User: The target is a CheW-like domain-containing protein from Neptunomonas.

Target sequence: MNCILVEVFGVRVALPFEAIEGAISLNSVTMQLDNEHAWVLGSFGSSVAYTRIVDTAGWIMPHKYDAERSSYKEVVILKGRRWALSCDELLQSVHIPMHEINWNSDKTNRPWLMGTYMKEKCAILDIPTLIGEFEEALNL

Starting minibinder: PPPRFRIEVETRDGERATHDAATAAEVREVVEAIERTYPRPSEVRLRLSAAREFVAVIVHQGRRLRRAGFTVRYA

Co-folded model of the target and the binder:
Amino acid sequence: MNCILVEVFGVRVALPFEAIEGAISLNSVTMQLDNEHAWVLGSFGSSVAYTRIVDTAGWIMPHKYDAERSSYKEVVILKGRRWALSCDELLQSVHIPMHEINWNSDKTNRPWLMGTYMKEKCAILDIPTLIGEFEEALNL
Amino acid sequence: PPPRFRIEVETRDGERATHDAATAAEVREVVEAIERTYPRPSEVRLRLSAAREFVAVIVHQGRRLRRAGFTVRYA
């Protein structure tokens, strides 16, 4: 599995390449801040091609996250371009052998967590599941 | 240098104030002061801004102010 490794609030996170379209610096984004949803930082693009930027640490580590200490620098655009994940840093590409993944057996609490990869000390995100969660939360 | 955070206040009667902050803790202190200063939040409009890497800080505080009844916009 080929992934991009990123850092989110001090945690290493792997994003499968097949589920992302690209990454851009937050400084290069003409972003409108949107406070309608607790978990959305803002948005960019046109009214017909609109990407929402998620407060990633708030979604994946709500008990550890402290927004006062947040310092996002990068935005990873997810497949379909409706959603992007904010992150602190892009680290590197990594190949994760499937048999070395510690698969998440408890989907009740963190269904978006695919598993962990100890050699890079990272969590692997199930991006399609995460997008489904965002779409559901947006309609609430 | 430009401030990392700015909170602009406008009241219904036309009073205006600007609060600049350099840290997230200073932003929280300004927000707490605003909550204490304006007993009728619905009559107060707030405009919040932050340097781009700190937008999560300002969005978090903006939500707090909206829950308190203020009209909050972002610059």
């Amino acid at each position: 599995m080929n992934c991009i490794l990123v850092e989110v609030f001090g945690v290493r996170v792997a994003l499968p390449f097949e589920a992302i379209e690209g990454a851009i610096s937050l400084n290069s984004v003409t972003m409108q801040l949107d406070n309608e949803h607790a978990w959305v930082l803002g948005s960019f693009g046109s009214s017909v091609a609109y990407t929402r930027i998620v407060d990633t640490a708030g979604w994946i580590m709500p008990h550890k996250y402290d927004a006062e200490r947040s310092s996002y620098k990068e935005v990873v655009i997810l497949k379909g371009r409706r959603w992007a994940l904010s992150c602190d840093e892009l680290l590197q590409s990594v190949h994760i052998p499937m048999h070395e993944i510690n698969w998440n057996s408890d989907k009740t609490n963190r269904p978006w967590l695919m598993g962990t990869y100890m050699k890079e000390k990272c969590a692997i995100l199930d991006i399609p599941t995460l997008i489904g969660e965002f779409e559901e939360a947006l309609n609430l | 240098p430009p401030p990392r955070f700015r909170i602009e206040v406008e009241t219904r009667d036309g009073e205006r104030a600007t609060h600049d902050a350099a840290t997230a803790a200073e932003v929280r202190e300004v927000v707490e002061a605003i909550e204490r200063t304006y007993p009728r939040p619905s009559e107060v409009r707030l405009r919040l801004s932050a340097a781009r890497e700190f937008v999560a800080v300002i969005v978090h505080q903006g939500r707090r102010l909206r829950r308190a009844g203020f009209t909050v916009r972002y610059a």

All structures and binding outcomes here are computational predictions, and none has been measured.

The first round changes the binder's glutamine 61 to phenylalanine. Gln61, in helix 2, only grazes the target's Glu68. Does the replacement hurt binding?

Reply: No, it is predicted to help. Phe61 rests against that glutamate, probably covering its carbon stem better with a broad ring. This becomes the baseline.

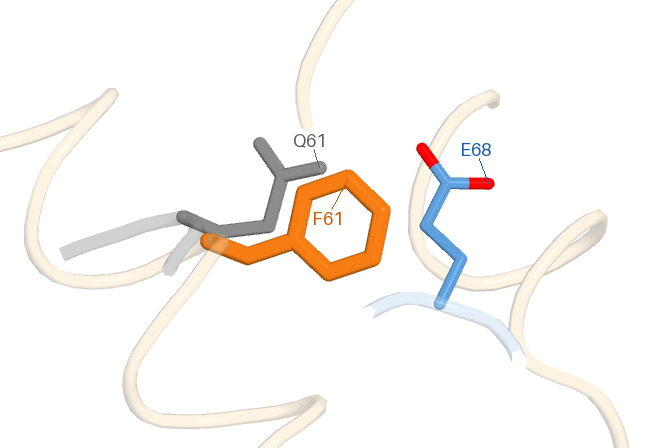
Glutamine 61 to phenylalanine near the target's Glu68, with the old side chain gray, the new one orange and target residues blue. Here and below, any dashes link polar atoms that lie close in one sampled model; the text follows the consensus of the predictions, so the two can differ.

User: Binder Tyr74, in strand 4, touches the target's Leu33 and hydrogen-bonds to its Asn35. Would changing tyrosine 74 to lysine make the complex more or less stable?

Reply: Much less stable, by prediction, with no reliable binding pose. A charged tip probably makes a poor partner for leucine. Tyr74 stays.

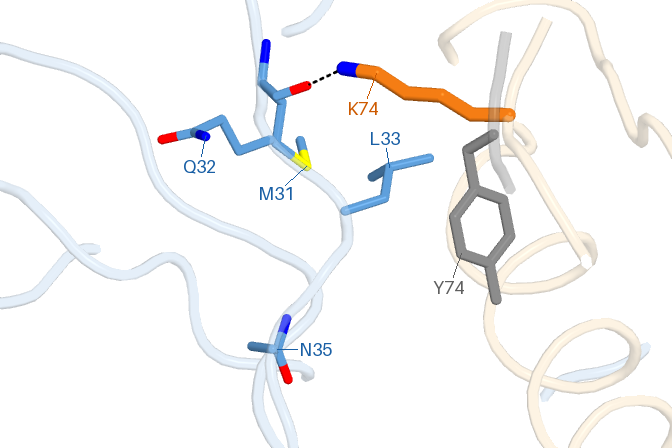
Tyrosine 74 to lysine, with target Met31, Gln32, Leu33 and Asn35.

User: Binder Ala51, in a loop, has no steady target contact. What does alanine 51 to proline do to the strength of the complex?

Reply: It greatly strengthens the modelled complex and joins the baseline. Proline makes no steady contact either, but binder Glu53 gains a hydrogen bond to target Ser71, and binder Arg66 trades packing against target Asn35 for a salt bridge with Asp34. Proline may stiffen the loop in a useful shape.

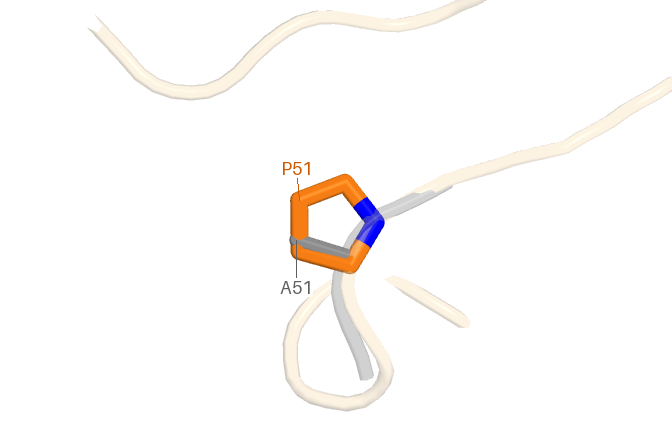
Alanine 51 to proline, with no target residue close enough to draw.

User: Binder Ala56, in helix 2, lies against the target's Tyr72. True or false: changing alanine 56 to arginine would outperform the baseline.

Reply: False, it is predicted to underperform. Arginine reaches the target's Leu41, Ser70 and Tyr72 and forms a salt bridge with its Asp55, but binder Glu53 loses its bond to Ser71. The bulk may disturb the fit, so alanine remains.

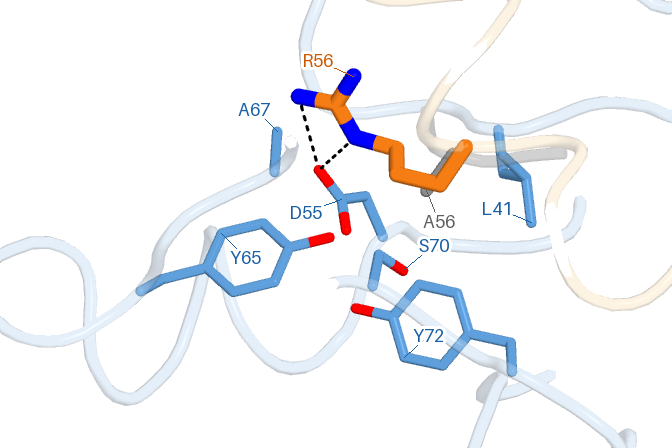
Alanine 56 to arginine, with target residues including Leu41, Asp55, Ser70 and Tyr72.

User: Binder Glu53, in the loop, hydrogen-bonds to target Ser71 and pairs backbone to backbone with Tyr72. Does glutamate 53 to serine leave the target bound more firmly?

Reply: No, less firmly in the prediction. Serine only brushes the target's Leu26, Asn27 and Ser70 through Tyr72, and seems too short to sustain the bonding. Glutamate is kept.

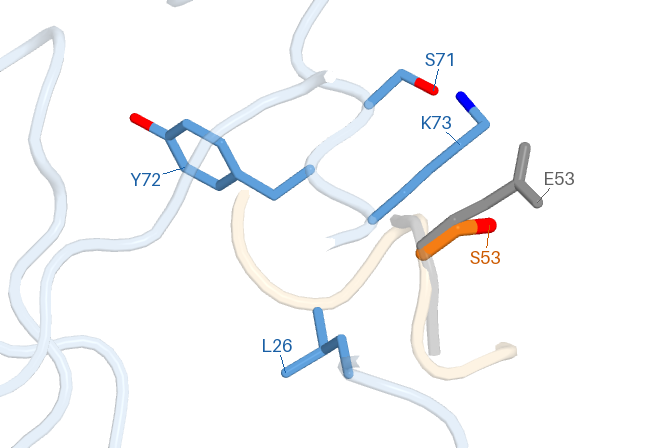
Glutamate 53 to serine, with target Leu26, Ser71, Tyr72 and Lys73.

User: Binder Val59, in helix 2, meets the target's Leu33. Does valine 59 to glutamate hurt binding?

Reply: Yes, predicted binding suffers badly, and no convincing pose emerges. Burying a negative charge against leucine is probably costly. Valine stays.

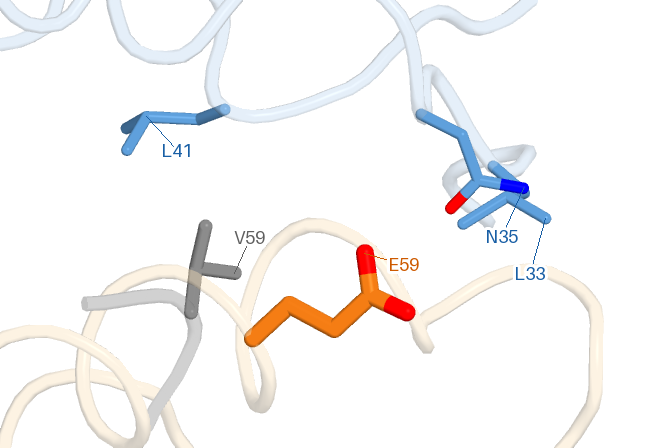
Valine 59 to glutamate, with target Leu33, Asn35 and Leu41.

User: Binder Arg63, in helix 2, touches target Ala38 and hydrogen-bonds to the backbone of His37, Ala38 and Val40. With arginine 63 to lysine, is the complex more or less stable?

Reply: Less stable, as modelled, so the baseline holds. Lysine keeps those contacts, while binder Glu53 loses its bond to target Ser71. The local contacts do not explain the drop.

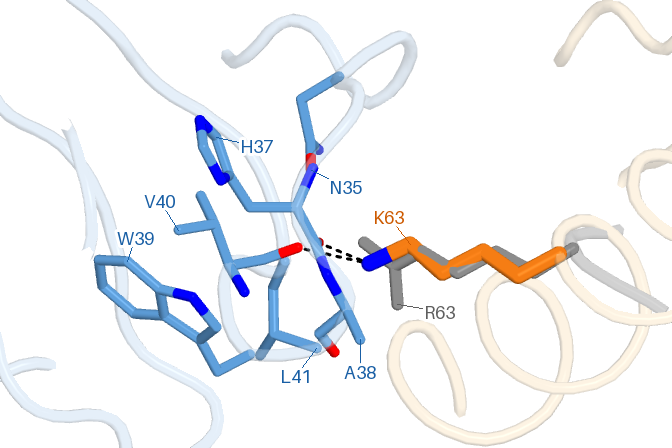
Arginine 63 to lysine, with target Asn35 and His37 through Leu41.

User: Back to binder Glu53, bonded to the target's Ser71 and Tyr72. What does glutamate 53 to leucine do to the complex?

Reply: It sharply weakens the predicted complex, leaving the pose uncertain. Leucine's side chain cannot hydrogen-bond, which probably matters at this polar spot. Glu53 is retained.

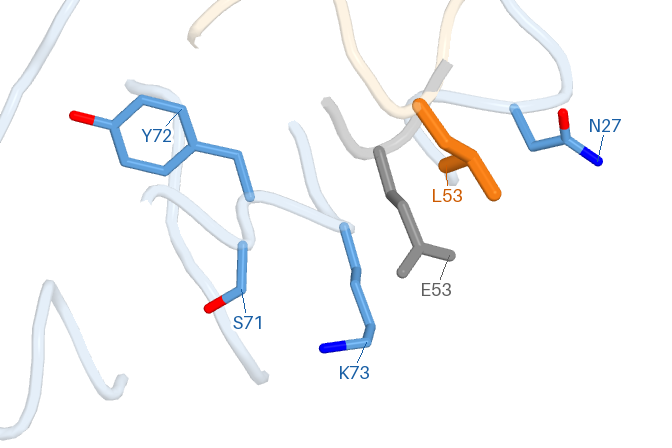
Glutamate 53 to leucine, with target Asn27, Ser71, Tyr72 and Lys73.

User: Binder Arg63 still holds the target's backbone at His37, Ala38 and Val40. True or false: arginine 63 to histidine would beat the baseline.

Reply: True, according to the prediction, and His63 is carried forward. It hydrogen-bonds to the backbone of target Asn35 and nestles against Glu36, His37 and Ala38. Binder Glu53 also gains packing against target Ser71 and Lys73, plus a salt bridge to that lysine. A compact polar ring may fit this loop better than a long, charged chain.

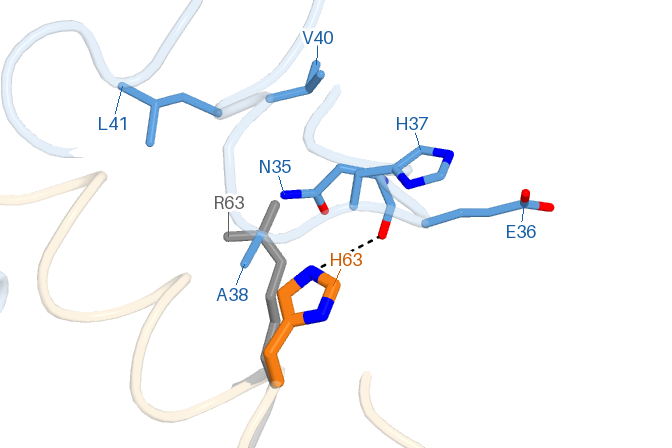
Arginine 63 to histidine, with target Asn35 through Ala38, Val40 and Leu41.

User: Binder Arg28, in helix 1, forms a salt bridge with target Glu68. Is the target held more firmly after changing arginine 28 to phenylalanine?

Reply: No, far less firmly, the model suggests. The ring hardly reaches the glutamate, and binder Glu53 loses its bond to target Ser71 and its packing there and at Lys73. The charge pair probably anchors this side, so arginine stays.

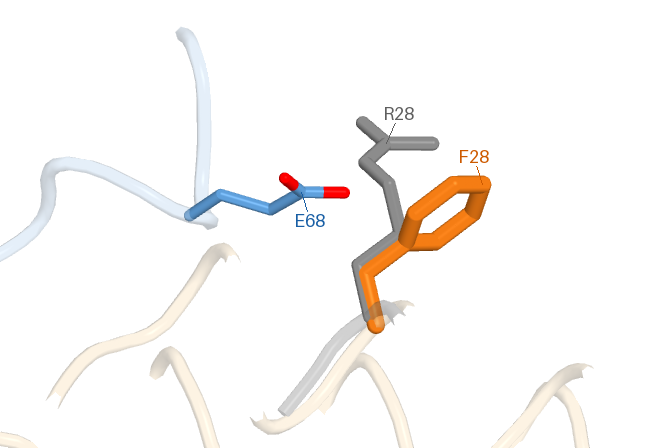
Arginine 28 to phenylalanine, with target Glu68.

User: Binder Ala56 now sits against the target's Leu41 and Tyr72. Does alanine 56 to methionine hurt binding?

Reply: Yes, the predicted loss is large. Methionine adds contacts with target Asp55 and Ser70, but binder Val57 loses touch with that serine. As with arginine, a long side chain seems to crowd the site. Alanine is kept.

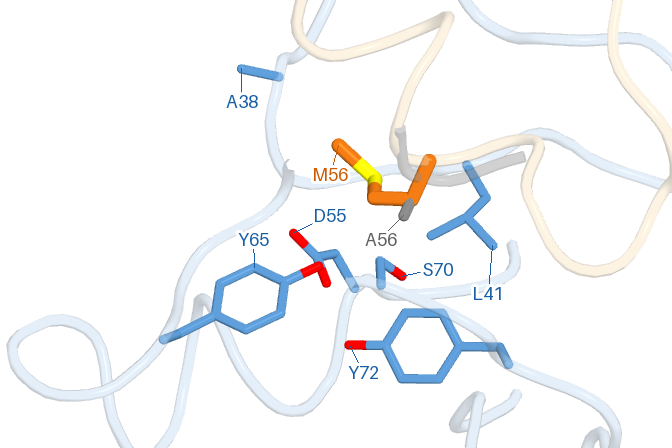
Alanine 56 to methionine, with target residues including Leu41, Asp55, Ser70 and Tyr72.

User: Binder Tyr74 currently leans on target Leu33. Would tyrosine 74 to methionine raise or lower the complex's stability?

Reply: Predicted stability is about equal, so tyrosine remains. Methionine keeps the Leu33 contact, and its backbone hydrogen-bonds to target Asp34, while other contacts come and go. Given the lysine result, hydrophobic character seems to matter more than a ring.

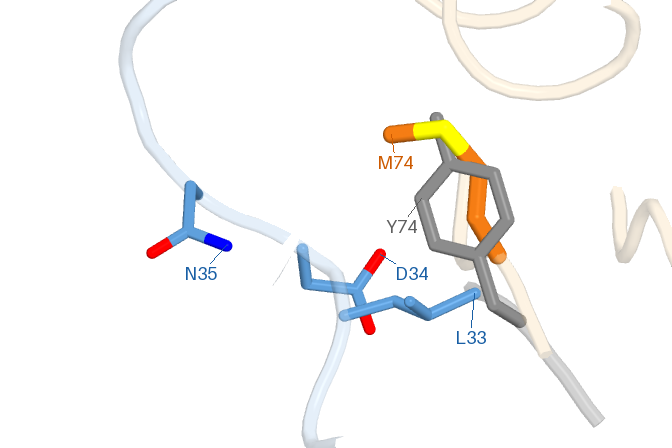
Tyrosine 74 to methionine, with target Leu33, Asp34 and Asn35.

User: Binder Arg66, in helix 2, hydrogen-bonds to the backbone of target Asn35. How does arginine 66 to alanine affect the complex's strength?

Reply: Nothing notable is predicted, and the baseline is unchanged. Alanine still touches that asparagine, though binder Glu53 loses its salt bridge with target Lys73. Neither that bridge nor the arginine's bond appears essential.

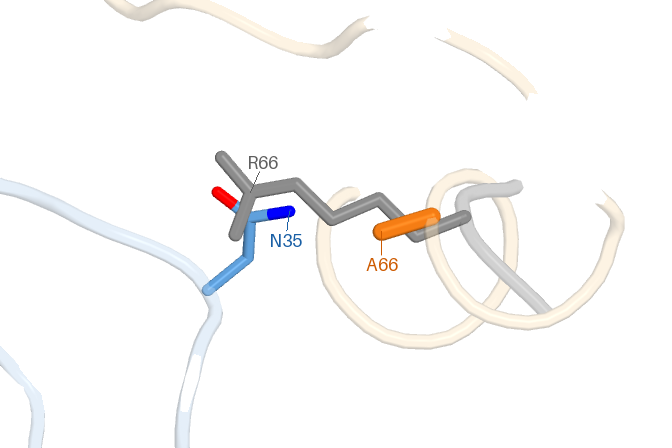
Arginine 66 to alanine, with target Asn35.

User: In the baseline, binder Glu53 bonds to the target's Ser71, Tyr72 and Lys73. True or false: glutamate 53 to aspartate would do better.

Reply: False, it is expected to bind far worse. Aspartate keeps only the Lys73 salt bridge, and binder Ala56 and Val57 lose contacts too. Charge apparently needs glutamate's reach here, so glutamate stays.

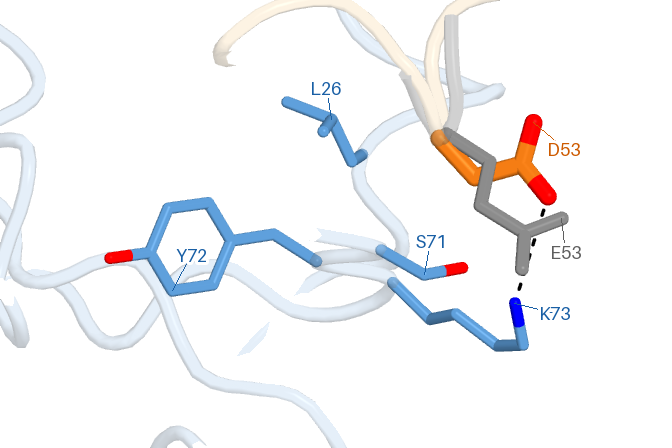
Glutamate 53 to aspartate, with target Leu26, Ser71, Tyr72 and Lys73.

User: Binder Val55, in helix 2, fits against target Met31 and Leu33. Does valine 55 to alanine give a firmer hold?

Reply: No, the computed hold is weaker. Alanine merely skims those residues and target Leu41, probably leaving the hydrophobic patch underfilled, and binder Glu53 loses its Lys73 contacts. Valine is retained.

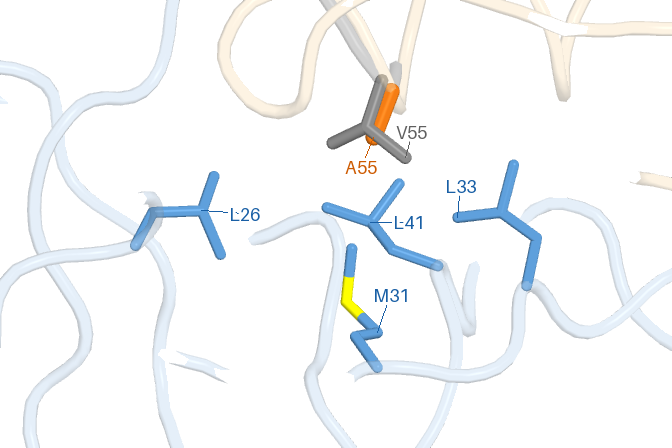
Valine 55 to alanine, with target Leu26, Met31, Leu33 and Leu41.

User: Binder Val57, also in helix 2, touches target Glu68 and Ser70. Does valine 57 to histidine hurt binding?

Reply: Yes, severely in the prediction, so valine stays. Histidine keeps both contacts and hydrogen-bonds to the Glu68 backbone, but binder Glu53 loses its bonds to target Ser71 and Tyr72. The larger ring may push the loop out of place.

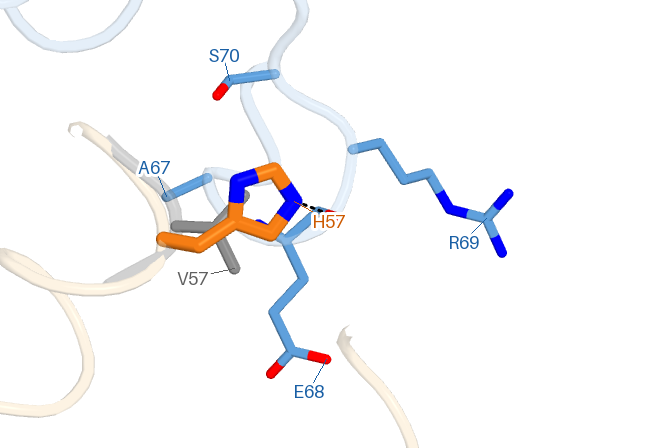
Valine 57 to histidine, with target Ala67 through Ser70.

User: Which design is best overall, and what does this target want?

Reply: The best carries Pro51, Phe61 and His63. It has a confidently modelled interface and is predicted to bind far better than the start.

Final sequence: PPPRFRIEVETRDGERATHDAATAAEVREVVEAIERTYPRPSEVRLRLSAPREFVAVIVHFGHRLRRAGFTVRYA

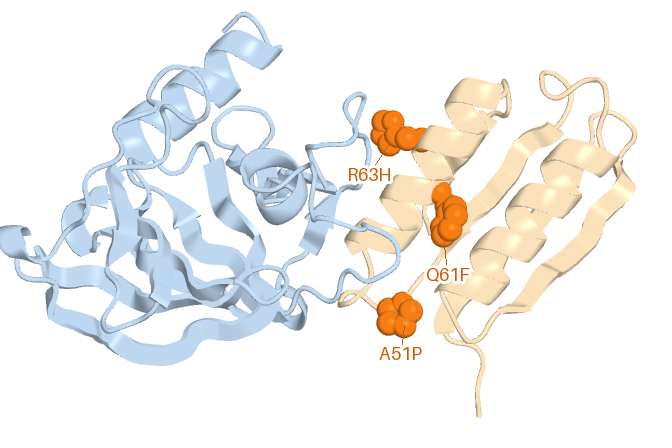
The final complex, with the target pale blue, the binder pale orange and side chains that differ from the start as orange spheres.

The predictions favor hydrophobic side chains at binder positions 55, 59 and 74, around the target's Met31 and Leu33. The target's Glu68 suits arginine at binder position 28 and phenylalanine at 61. Binder position 53 does best with glutamate, reaching target Ser71 through Lys73, with proline nearby at 51. Histidine at binder position 63 fits the target loop from Asn35 to Ala38, while 66 tolerates alanine.

They argue against charges facing the target's Leu33, losing the binder's Arg28, shrinking its Val55, and shortening its Glu53 or making it nonpolar. Binder positions 56 and 57 are best kept small, since larger side chains there add contacts yet weaken predicted binding.